# Mutating a Minibinder Against Phosphoribosylglycinamide Formyltransferase

The target is phosphoribosylglycinamide formyltransferase from Bacteroidota.

Target sequence: MKKIAIFASGTGSNAERLIQHFSQSDVARVELLVSNVPDCGAVQKAKQHQVNVLIYDNAAFRDQGEMIAAELKSQQIDLIVLAGFLRMIPQALIRDFGKRMLNVHPALLPKFGGKGMYGMRVHEAVIAAGEKESGISIHRVTEHYDEGDILFQAKCSINDQDTAESLAIKIHDLEHLHFPLVVEKFVAQC

Starting binder sequence: GLSEEEKEEVRQEAIELLIEDKGMSEEEARRFVEVFMELYGDKFKTPDQLFDKFMIYYAEKYKI

Predicted starting complex, target first:
Amino acid sequence: MKKIAIFASGTGSNAERLIQHFSQSDVARVELLVSNVPDCGAVQKAKQHQVNVLIYDNAAFRDQGEMIAAELKSQQIDLIVLAGFLRMIPQALIRDFGKRMLNVHPALLPKFGGKGMYGMRVHEAVIAAGEKESGISIHRVTEHYDEGDILFQAKCSINDQDTAESLAIKIHDLEHLHFPLVVEKFVAQC
Amino acid sequence: GLSEEEKEEVRQEAIELLIEDKGMSEEEARRFVEVFMELYGDKFKTPDQLFDKFMIYYAEKYKI
Repeated sequence: MKKIAIFASGTGSNAERLIQHFSQSDVARVELLVSNVPDCGAVQKAKQHQVNVLIYDNAAFRDQGEMIAAELKSQQIDLIVLAGFLRMIPQALIRDFGKRMLNVHPALLPKFGGKGMYGMRVHEAVIAAGEKESGISIHRVTEHYDEGDILFQAKCSINDQDTAESLAIKIHDLEHLHFPLVVEKFVAQC
Repeated sequence: GLSEEEKEEVRQEAIELLIEDKGMSEEEARRFVEVFMELYGDKFKTPDQLFDKFMIYYAEKYKI
């Protein structure tokens, strides 16, 4: 049985879908929800599903990455999944878990990736550029924003009436459909 | 409520996070935090509570 830690700072819709997907799994379970925000939606959802929560404040993520990495090793975590996590990942975690750390990015990488490209800012940029399609990229995490190996992409079309907001809905639908399945395939090989 | 010094501490930490962790320009970051402080700056008893609310506000605004 493989063990997943989810890192999240936001509403937690992807975190909840992952928790639900693995609740009856023979392959892996969500062992931990890790957050820097004690009262965020992801933490509330983890508690509702009886998933253990670890909270580290912003100073700990900035300065105490070795302690966080040691805790995840002591819990025997096989895979870290980033699901709306708002802090930069400490270097100690990248060194210890970089081959076993996944993120979903709301664009078709390498387009619209990198520093500053997150959440609605991505959708605003895609719409402003006049793109005719967008999508998601699920990738391994490296030291450099969104530059890890791409494991999976899924596309959606953009019509003339789409806004950043309507595109965000399409992208969330792709995330909810595909992210749990890709995580399951990847963690089975850990 | 928080003193003005405490509010300024939260303001500066929030701005730094937006610039350093999220790549926002200083001008954009200051505008974003100004709106947040107008809505919530007087709603909490400690700087940590206010900053936690900032993180939630930010995540909701950018649909993270």

Every structure and effect described here is computed, not measured: the effects are likely, but they remain unverified predictions from a structural model, and whether any of these designs really binds is unknown.

## 1. Ile64Ala

The starting binder serves as the first working design. Computationally, the mutant carrying Ile64Ala binds unfavorably compared with it, so Ile64 stays. This residue is the last in the chain, in the loop after helix 3. Alanine keeps the nonpolar character but removes most of the side chain. The model gives no trustworthy placement for either version on the target, so no contact can be blamed for the loss.

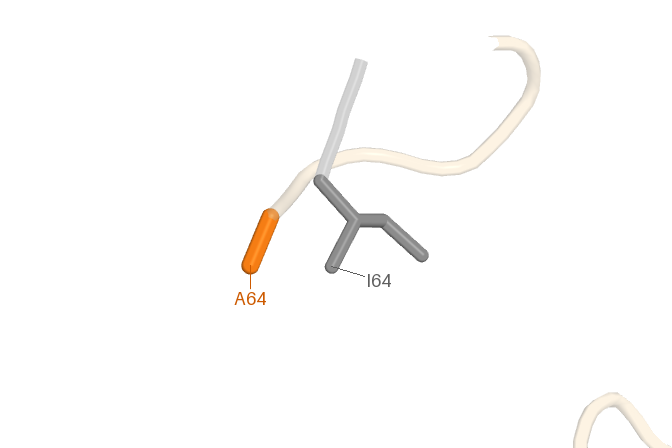
Close-up of Ile64Ala, with the old side chain gray, the new one orange and the target's residues blue; the old binder is laid onto the new pose, and no target residue is close enough to be drawn. In every panel, a dashed line is a polar contact in that particular model; some don't hold up in repeat predictions, and the text doesn't count them.

## 2. Lys22Thr

For Lys22Thr, the predicted target affinity is similar to that of the working design, which stays as it was. Position 22 lies near the end of helix 1. The mutation replaces a long, positively charged side chain with a short, polar, neutral one. As neither version is placed reliably, the model cannot say what the lysine does at the interface, or whether the threonine does anything different.

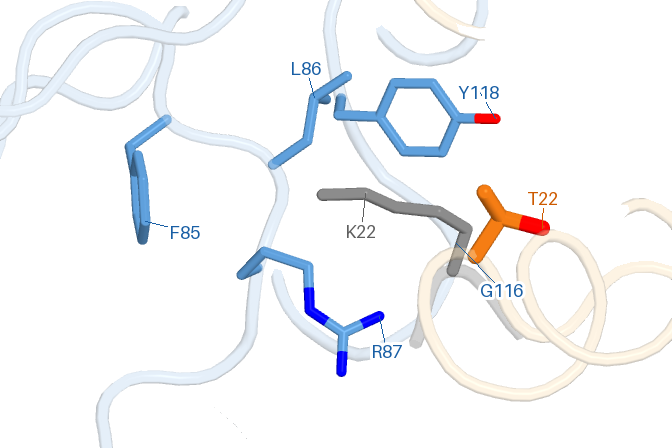
Close-up of Lys22Thr, with target residues Phe85, Leu86, Arg87, Gly116 and Tyr118.

## 3. Glu13Asp, Asp21Leu and Glu60Ile

With Glu13Asp, Asp21Leu and Glu60Ile together, the binder is predicted to hold the target less firmly, and none of the three is kept. Positions 13 and 21 are on helix 1, position 60 on helix 3. Glu13Asp only shortens an acidic side chain, while the other two mutations exchange an acid for a greasy residue. The binder therefore loses two negative charges, but without a dependable pose before or after, the drop cannot be assigned to any one of them.

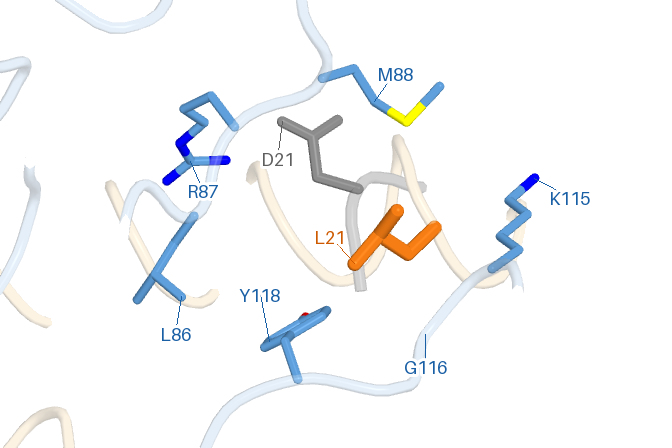
Close-up of Asp21Leu, with target residues Leu86, Arg87, Met88, Lys115, Gly116 and Tyr118.

## 4. Glu28Ile, Ala59Leu, Tyr62His and Ile64Tyr

Computationally, the mutant carrying Glu28Ile, Ala59Leu, Tyr62His and Ile64Tyr binds unfavorably compared with the working design, which is retained. Glu28 sits on helix 2, Ala59 and Tyr62 on helix 3, and Ile64 in the final loop. The set removes a charge, enlarges a small residue, and changes the aromatic character at two places near the chain's end. The model offers no reliable contacts for either binder, so the result has no visible structural cause.

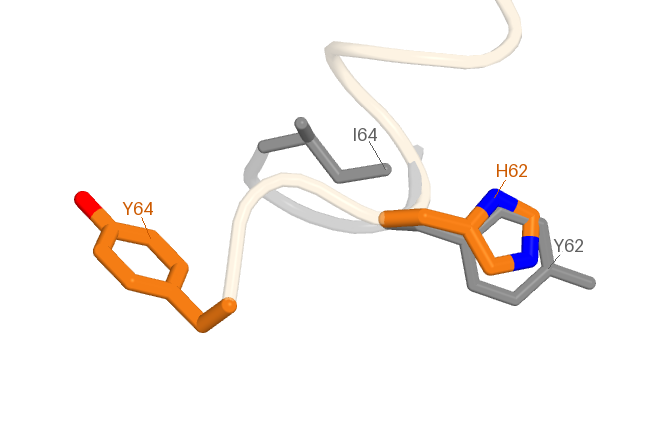
Close-up of Ile64Tyr and Tyr62His, with the old binder laid onto the new pose; no target residue is close enough to be drawn.

## 5. Lys61Leu

For Lys61Leu, the predicted target affinity is lower than that of the working design, so the lysine remains. Position 61 is near the end of helix 3. Leucine gives up the positive charge for a shorter, nonpolar side chain. This is a single mutation, so the predicted loss does belong to it, but its mechanism stays open: no contact at this position is modelled with any certainty.

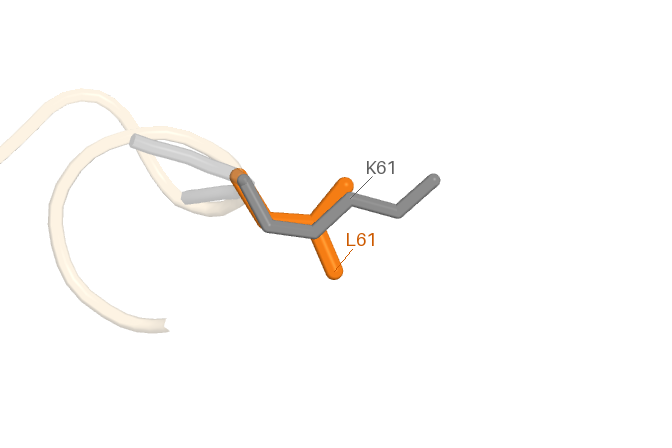
Close-up of Lys61Leu; no target residue is close enough to be drawn.

## 6. Ile19Glu, Ile56His and Ile64Trp

With Ile19Glu, Ile56His and Ile64Trp, the binder is predicted to hold the target less firmly, and the working design is unchanged. The three isoleucines sit on helix 1, on helix 3 and in the final loop. One becomes charged, one becomes a polar ring and one becomes a much larger aromatic. Again, neither binder has a settled position on the target, so the contacts explain nothing and the three effects cannot be separated.

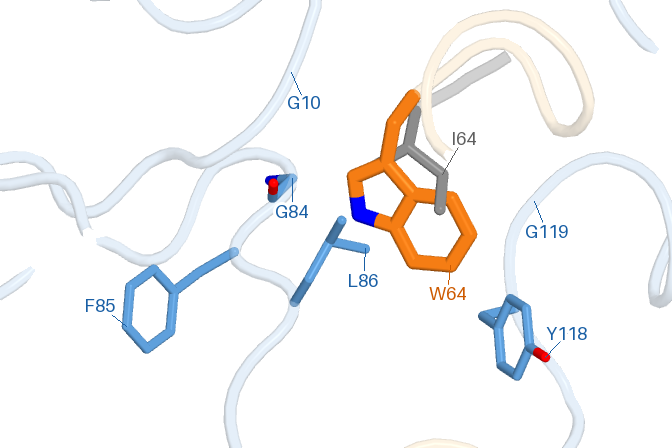
Close-up of Ile64Trp, with target residues Gly10, Gly84, Phe85, Leu86, Tyr118 and Gly119.

## 7. Tyr58Gln

Computationally, the mutant carrying Tyr58Gln binds far more favorably than the working design, and it becomes the new working design. Position 58 is on helix 3. With tyrosine there, no contact could be trusted; with glutamine, the model places the binder clearly. Gln58 rests against target Leu86 and hydrogen-bonds to target Tyr118. A likely reason is that the flexible amide side chain can serve a greasy neighbor and a polar one at the same time.

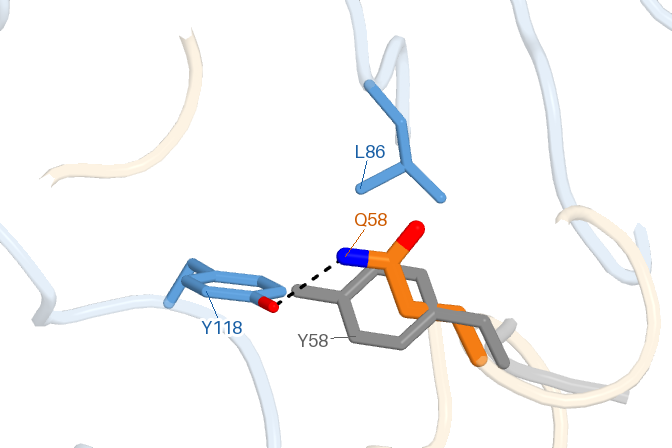
Close-up of Tyr58Gln, with target residues Leu86 and Tyr118.

## 8. Gln58Ile

For Gln58Ile, the predicted target affinity is lower than that of the working design, so Gln58 stays. Isoleucine still lies against target Leu86, but the hydrogen bond to target Tyr118 is gone. Elsewhere, the binder's Met24 also loses its contact with target Arg121. The inference is simple: a purely hydrocarbon side chain can keep the greasy contact, but it cannot form the hydrogen bond.

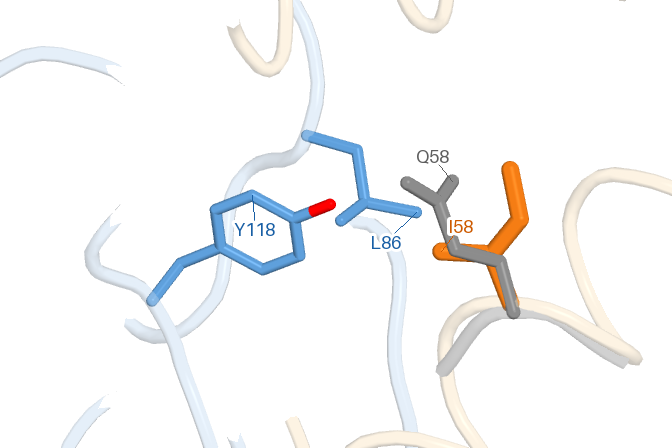
Close-up of Gln58Ile, with target residues Leu86 and Tyr118.

## 9. Asp21Glu, Lys22Leu, Met55Leu and Ile56Gln

With Asp21Glu, Lys22Leu, Met55Leu and Ile56Gln, the binder is predicted to hold the target far less firmly, and all four are dropped. In the working design, Asp21 forms a salt bridge with target Arg87, and its side chain hydrogen-bonds to the backbone of target Met88. Glu21 preserves both. Position 22 keeps its backbone-to-backbone hydrogen bond with target Gly116, and Gln56 still touches target Val37, as Ile56 did. However, Leu22 and Leu55 both lose the contact with target Leu86 that Lys22 and Met55 made, and the binder's Leu17 no longer reaches target Arg87. Glu20 gains a backbone hydrogen bond to target Lys115. Thinner cover over Leu86 may contribute, but so many contacts survive that the size of the drop is not fully explained.

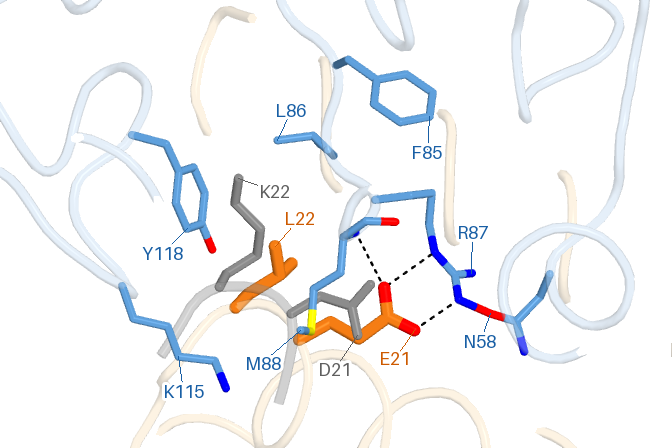
Close-up of Lys22Leu and Asp21Glu, with target residues Asn58, Phe85, Leu86, Arg87, Met88, Lys115 and Tyr118.

## 10. Asp21Phe

Computationally, the mutant carrying Asp21Phe binds far less favorably than the working design, which keeps its aspartate. Asp21, on helix 1, touches target Arg87 and Met88, pairs its charge with Arg87 and hydrogen-bonds to the backbone of Met88. With phenylalanine, the model no longer finds a dependable placement. Since this is the only mutation, the loss is its own, probably because a neutral aromatic ring cannot replace a negative charge beside an arginine.

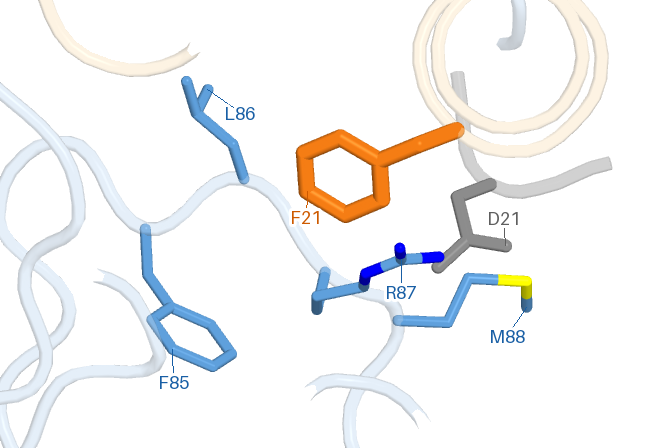
Close-up of Asp21Phe, with target residues Phe85, Leu86, Arg87 and Met88.

## 11. Asp21Tyr, Glu28Asp, Ile56Arg and Ile64Trp

For Asp21Tyr, Glu28Asp, Ile56Arg and Ile64Trp together, the predicted target affinity is far lower than that of the working design, which carries on unchanged. Four contact points are altered at once: the charged pairing of Asp21 with target Arg87, a salt bridge between Glu28 on helix 2 and target Arg121, the contact of Ile56 with target Val37, and Ile64. That last residue hydrogen-bonds through its backbone to target Thr11 and rests against target Gly84, Leu86 and Tyr118. None of these contacts can be relied on in the mutant. Losing the acid at position 21 may matter again, but the set cannot be untangled.

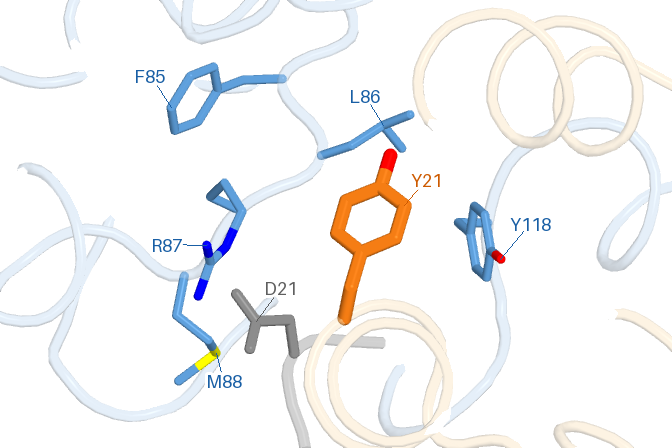
Close-up of Asp21Tyr, with the mutant laid onto the earlier design's pose and target residues Phe85, Leu86, Arg87, Met88 and Tyr118.

## 12. Leu17Gly, Asp21Pro and Lys63Ile

With Leu17Gly, Asp21Pro and Lys63Ile, the binder is predicted to hold the target far less firmly, and the working design stands. Leu17 and Asp21 share helix 1 and both meet target Arg87; Lys63, in the final loop, lies against target Met120. No reliable contact remains at any of the three positions. Glycine and proline both tend to disrupt helices, so helix 1 may no longer present its side chains properly, though the share of each mutation is unknown.

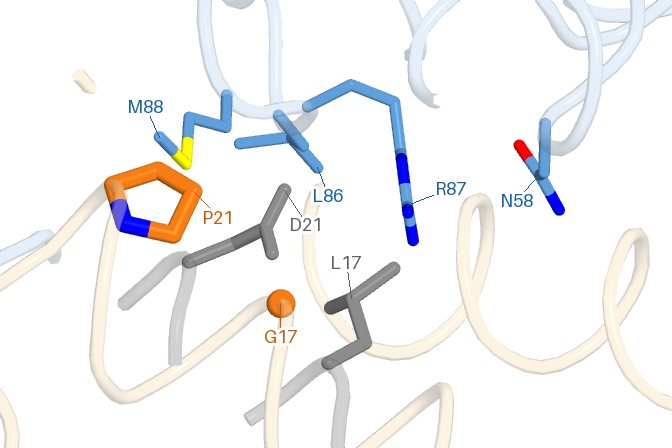
Close-up of Asp21Pro and Leu17Gly, with target residues Asn58, Leu86, Arg87 and Met88.

## 13. Asp52Phe

Computationally, the mutant carrying Asp52Phe binds far less favorably than the working design, so Asp52 is kept. This residue, on helix 3, rests against target Pro38. Phenylalanine is much larger and uncharged, and with it the predicted placement becomes unreliable. Crowding against the proline is a possible cause, but one modest contact does not by itself account for so large a loss.

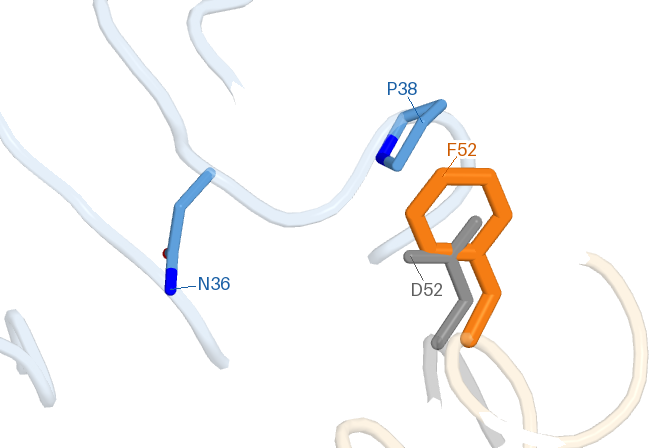
Close-up of Asp52Phe, with target residues Asn36 and Pro38.

## 14. Lys22Arg, Gly23Ala, Asp52Phe and Ala59Ile

For Lys22Arg, Gly23Ala, Asp52Phe and Ala59Ile, the predicted target affinity is far lower than that of the working design, and none is adopted. Lys22 touches target Leu86 and Tyr118 and shares a backbone hydrogen bond with target Gly116. Gly23, in the loop after helix 1, and Ala59, on helix 3, make only marginal contact with the target. All these contacts become uncertain in the mutant. Asp52Phe is enough to cause a large predicted loss alone, so this result says little about the other three.

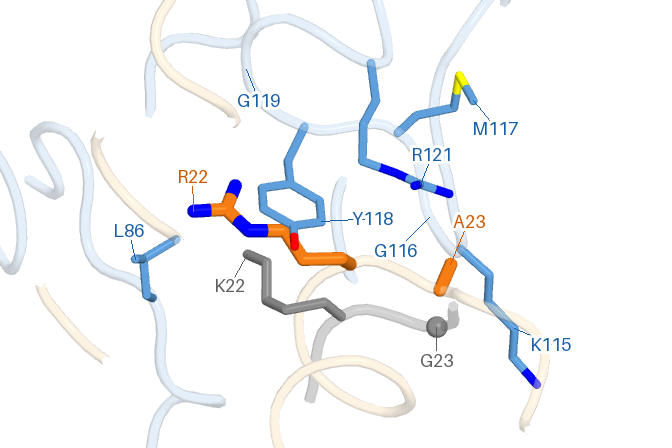
Close-up of Lys22Arg and Gly23Ala, with the mutant laid onto the earlier design's pose and target residues Leu86, Lys115, Gly116, Met117, Tyr118, Gly119 and Arg121.

## 15. Leu17Trp, Lys22Arg, Met55Glu and Gln58Phe

With Leu17Trp, Lys22Arg, Met55Glu and Gln58Phe, the binder is predicted to hold the target more firmly, and all four mutations enter the working design. Trp17 covers target Leu86 as well as Arg87. Arg22 still touches target Tyr118 and now hydrogen-bonds to it through its backbone, though it gives up Leu86 and Gly116. Phe58 loses glutamine's hydrogen bond but lies against both Leu86 and Tyr118.

The charged pairing also moves. Asp21 lets go of target Arg87, while Glu55 forms a salt bridge with it, hydrogen-bonds to target Asn36 and Asn58, and still touches target Val37. Ile56 adds contacts with target Asp39 and Cys40, and Glu20 adds a backbone hydrogen bond to target Lys115. Wider aromatic cover with the arginine still paired is a plausible reason for the gain, shared among the four.

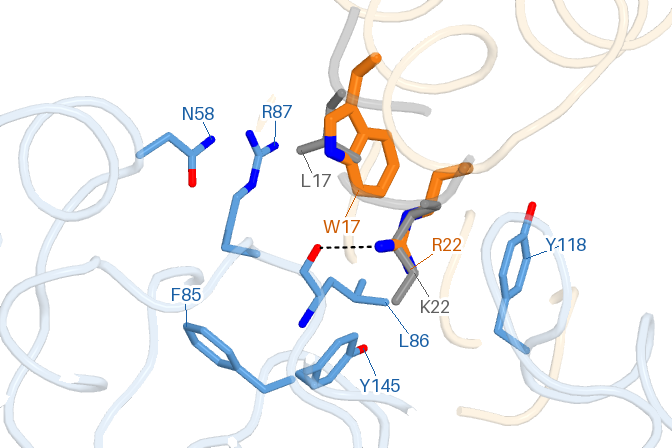
Close-up of Lys22Arg and Leu17Trp, with target residues Asn58, Phe85, Leu86, Arg87, Tyr118 and Tyr145.

## 16. Asp21Glu, Phe51Met and Tyr62Phe

Computationally, the mutant carrying Asp21Glu, Phe51Met and Tyr62Phe binds favorably compared with the working design, and it takes over that role. Asp21 had only grazed the target since its salt bridge moved to Glu55; the longer Glu21 settles against target Met88. Position 51, on helix 3, has the same marginal contact with target Asn58 and Arg87 either way. Phe62 keeps everything Tyr62 had: contact with target Tyr118 and Arg121, and a backbone-to-backbone hydrogen bond with target Met120. Glu55 gains contact with Leu86 but loses its hydrogen bond to Asn58. The extra reach of Glu21 may help, but the contact changes are small and the credit stays shared.

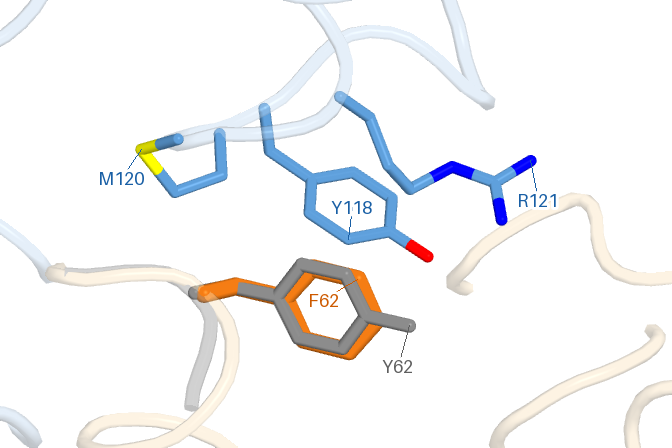
Close-up of Tyr62Phe, with target residues Tyr118, Met120 and Arg121.

## 17. Glu21Ala, Met51Leu, Phe58Asn and Lys63Arg

For Glu21Ala, Met51Leu, Phe58Asn and Lys63Arg, the predicted target affinity is far lower than that of the working design, and all four are rejected. Before the change, Glu21 lies against target Met88, Phe58 against Leu86 and Tyr118, and Lys63 against Met120, while Met51 contributes little. Afterwards, no contact is dependable. Replacing the broad ring of Phe58 with a small polar side chain may well matter, but the mutations were not tested apart.

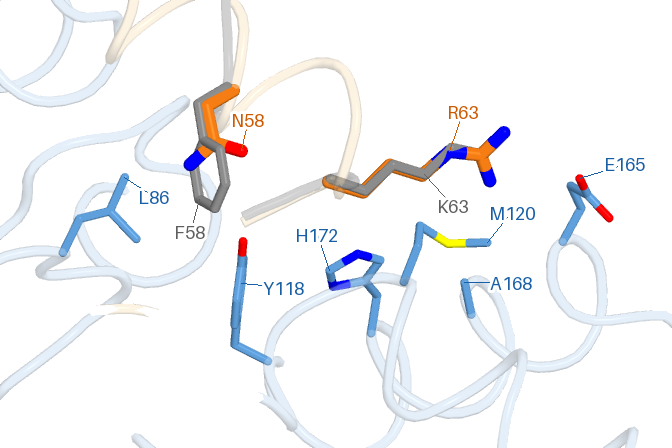
Close-up of Lys63Arg and Phe58Asn, with target residues Leu86, Tyr118, Met120, Glu165, Ala168 and His172.

## The best design and what this target wants

The best design overall is the mutant from section 16, predicted to bind far better than the starting binder.

Final binder sequence: GLSEEEKEEVRQEAIEWLIEERGMSEEEARRFVEVFMELYGDKFKTPDQLMDKFEIYFAEKFKI

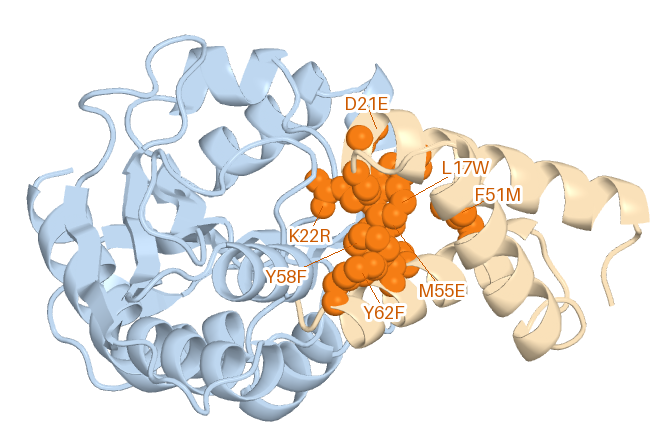
The whole final complex, with the target pale blue, the binder pale orange, and the side chains that differ from the start shown as orange spheres.

The predictions favor a binder that covers target Leu86 and Tyr118 with well-matched side chains. Position 58 is central. Glutamine works there, and so does phenylalanine alongside other changes. Tyrosine and isoleucine fare worse, and asparagine appears only in a mutant that fares far worse. Trp17, Phe62 and Ile64 extend this greasy surface. Bulk alone is no recipe, since tryptophan at position 64 appears only in losing sets.

Target Arg87 wants a negatively charged partner. Asp21 can provide it, as can Glu55 once the neighboring residues change. Position 21 itself favors an acid: phenylalanine alone is strongly unfavorable there, and leucine, tyrosine, proline and alanine occur only in losing combinations. Glu28 offers a similar pairing with target Arg121, although its replacements were never tested alone.

Near target Val37 and Pro38, the predictions favor keeping Ile56 as a greasy contact and Asp52 as a compact acid. Phenylalanine at position 52 is the clearest thing to avoid. At the end of the chain, Lys63 against target Met120 and the backbone hydrogen bonds of Ile64 to target Thr11 look worth preserving, with less certainty, because most changes there came in groups or before a reliable pose existed.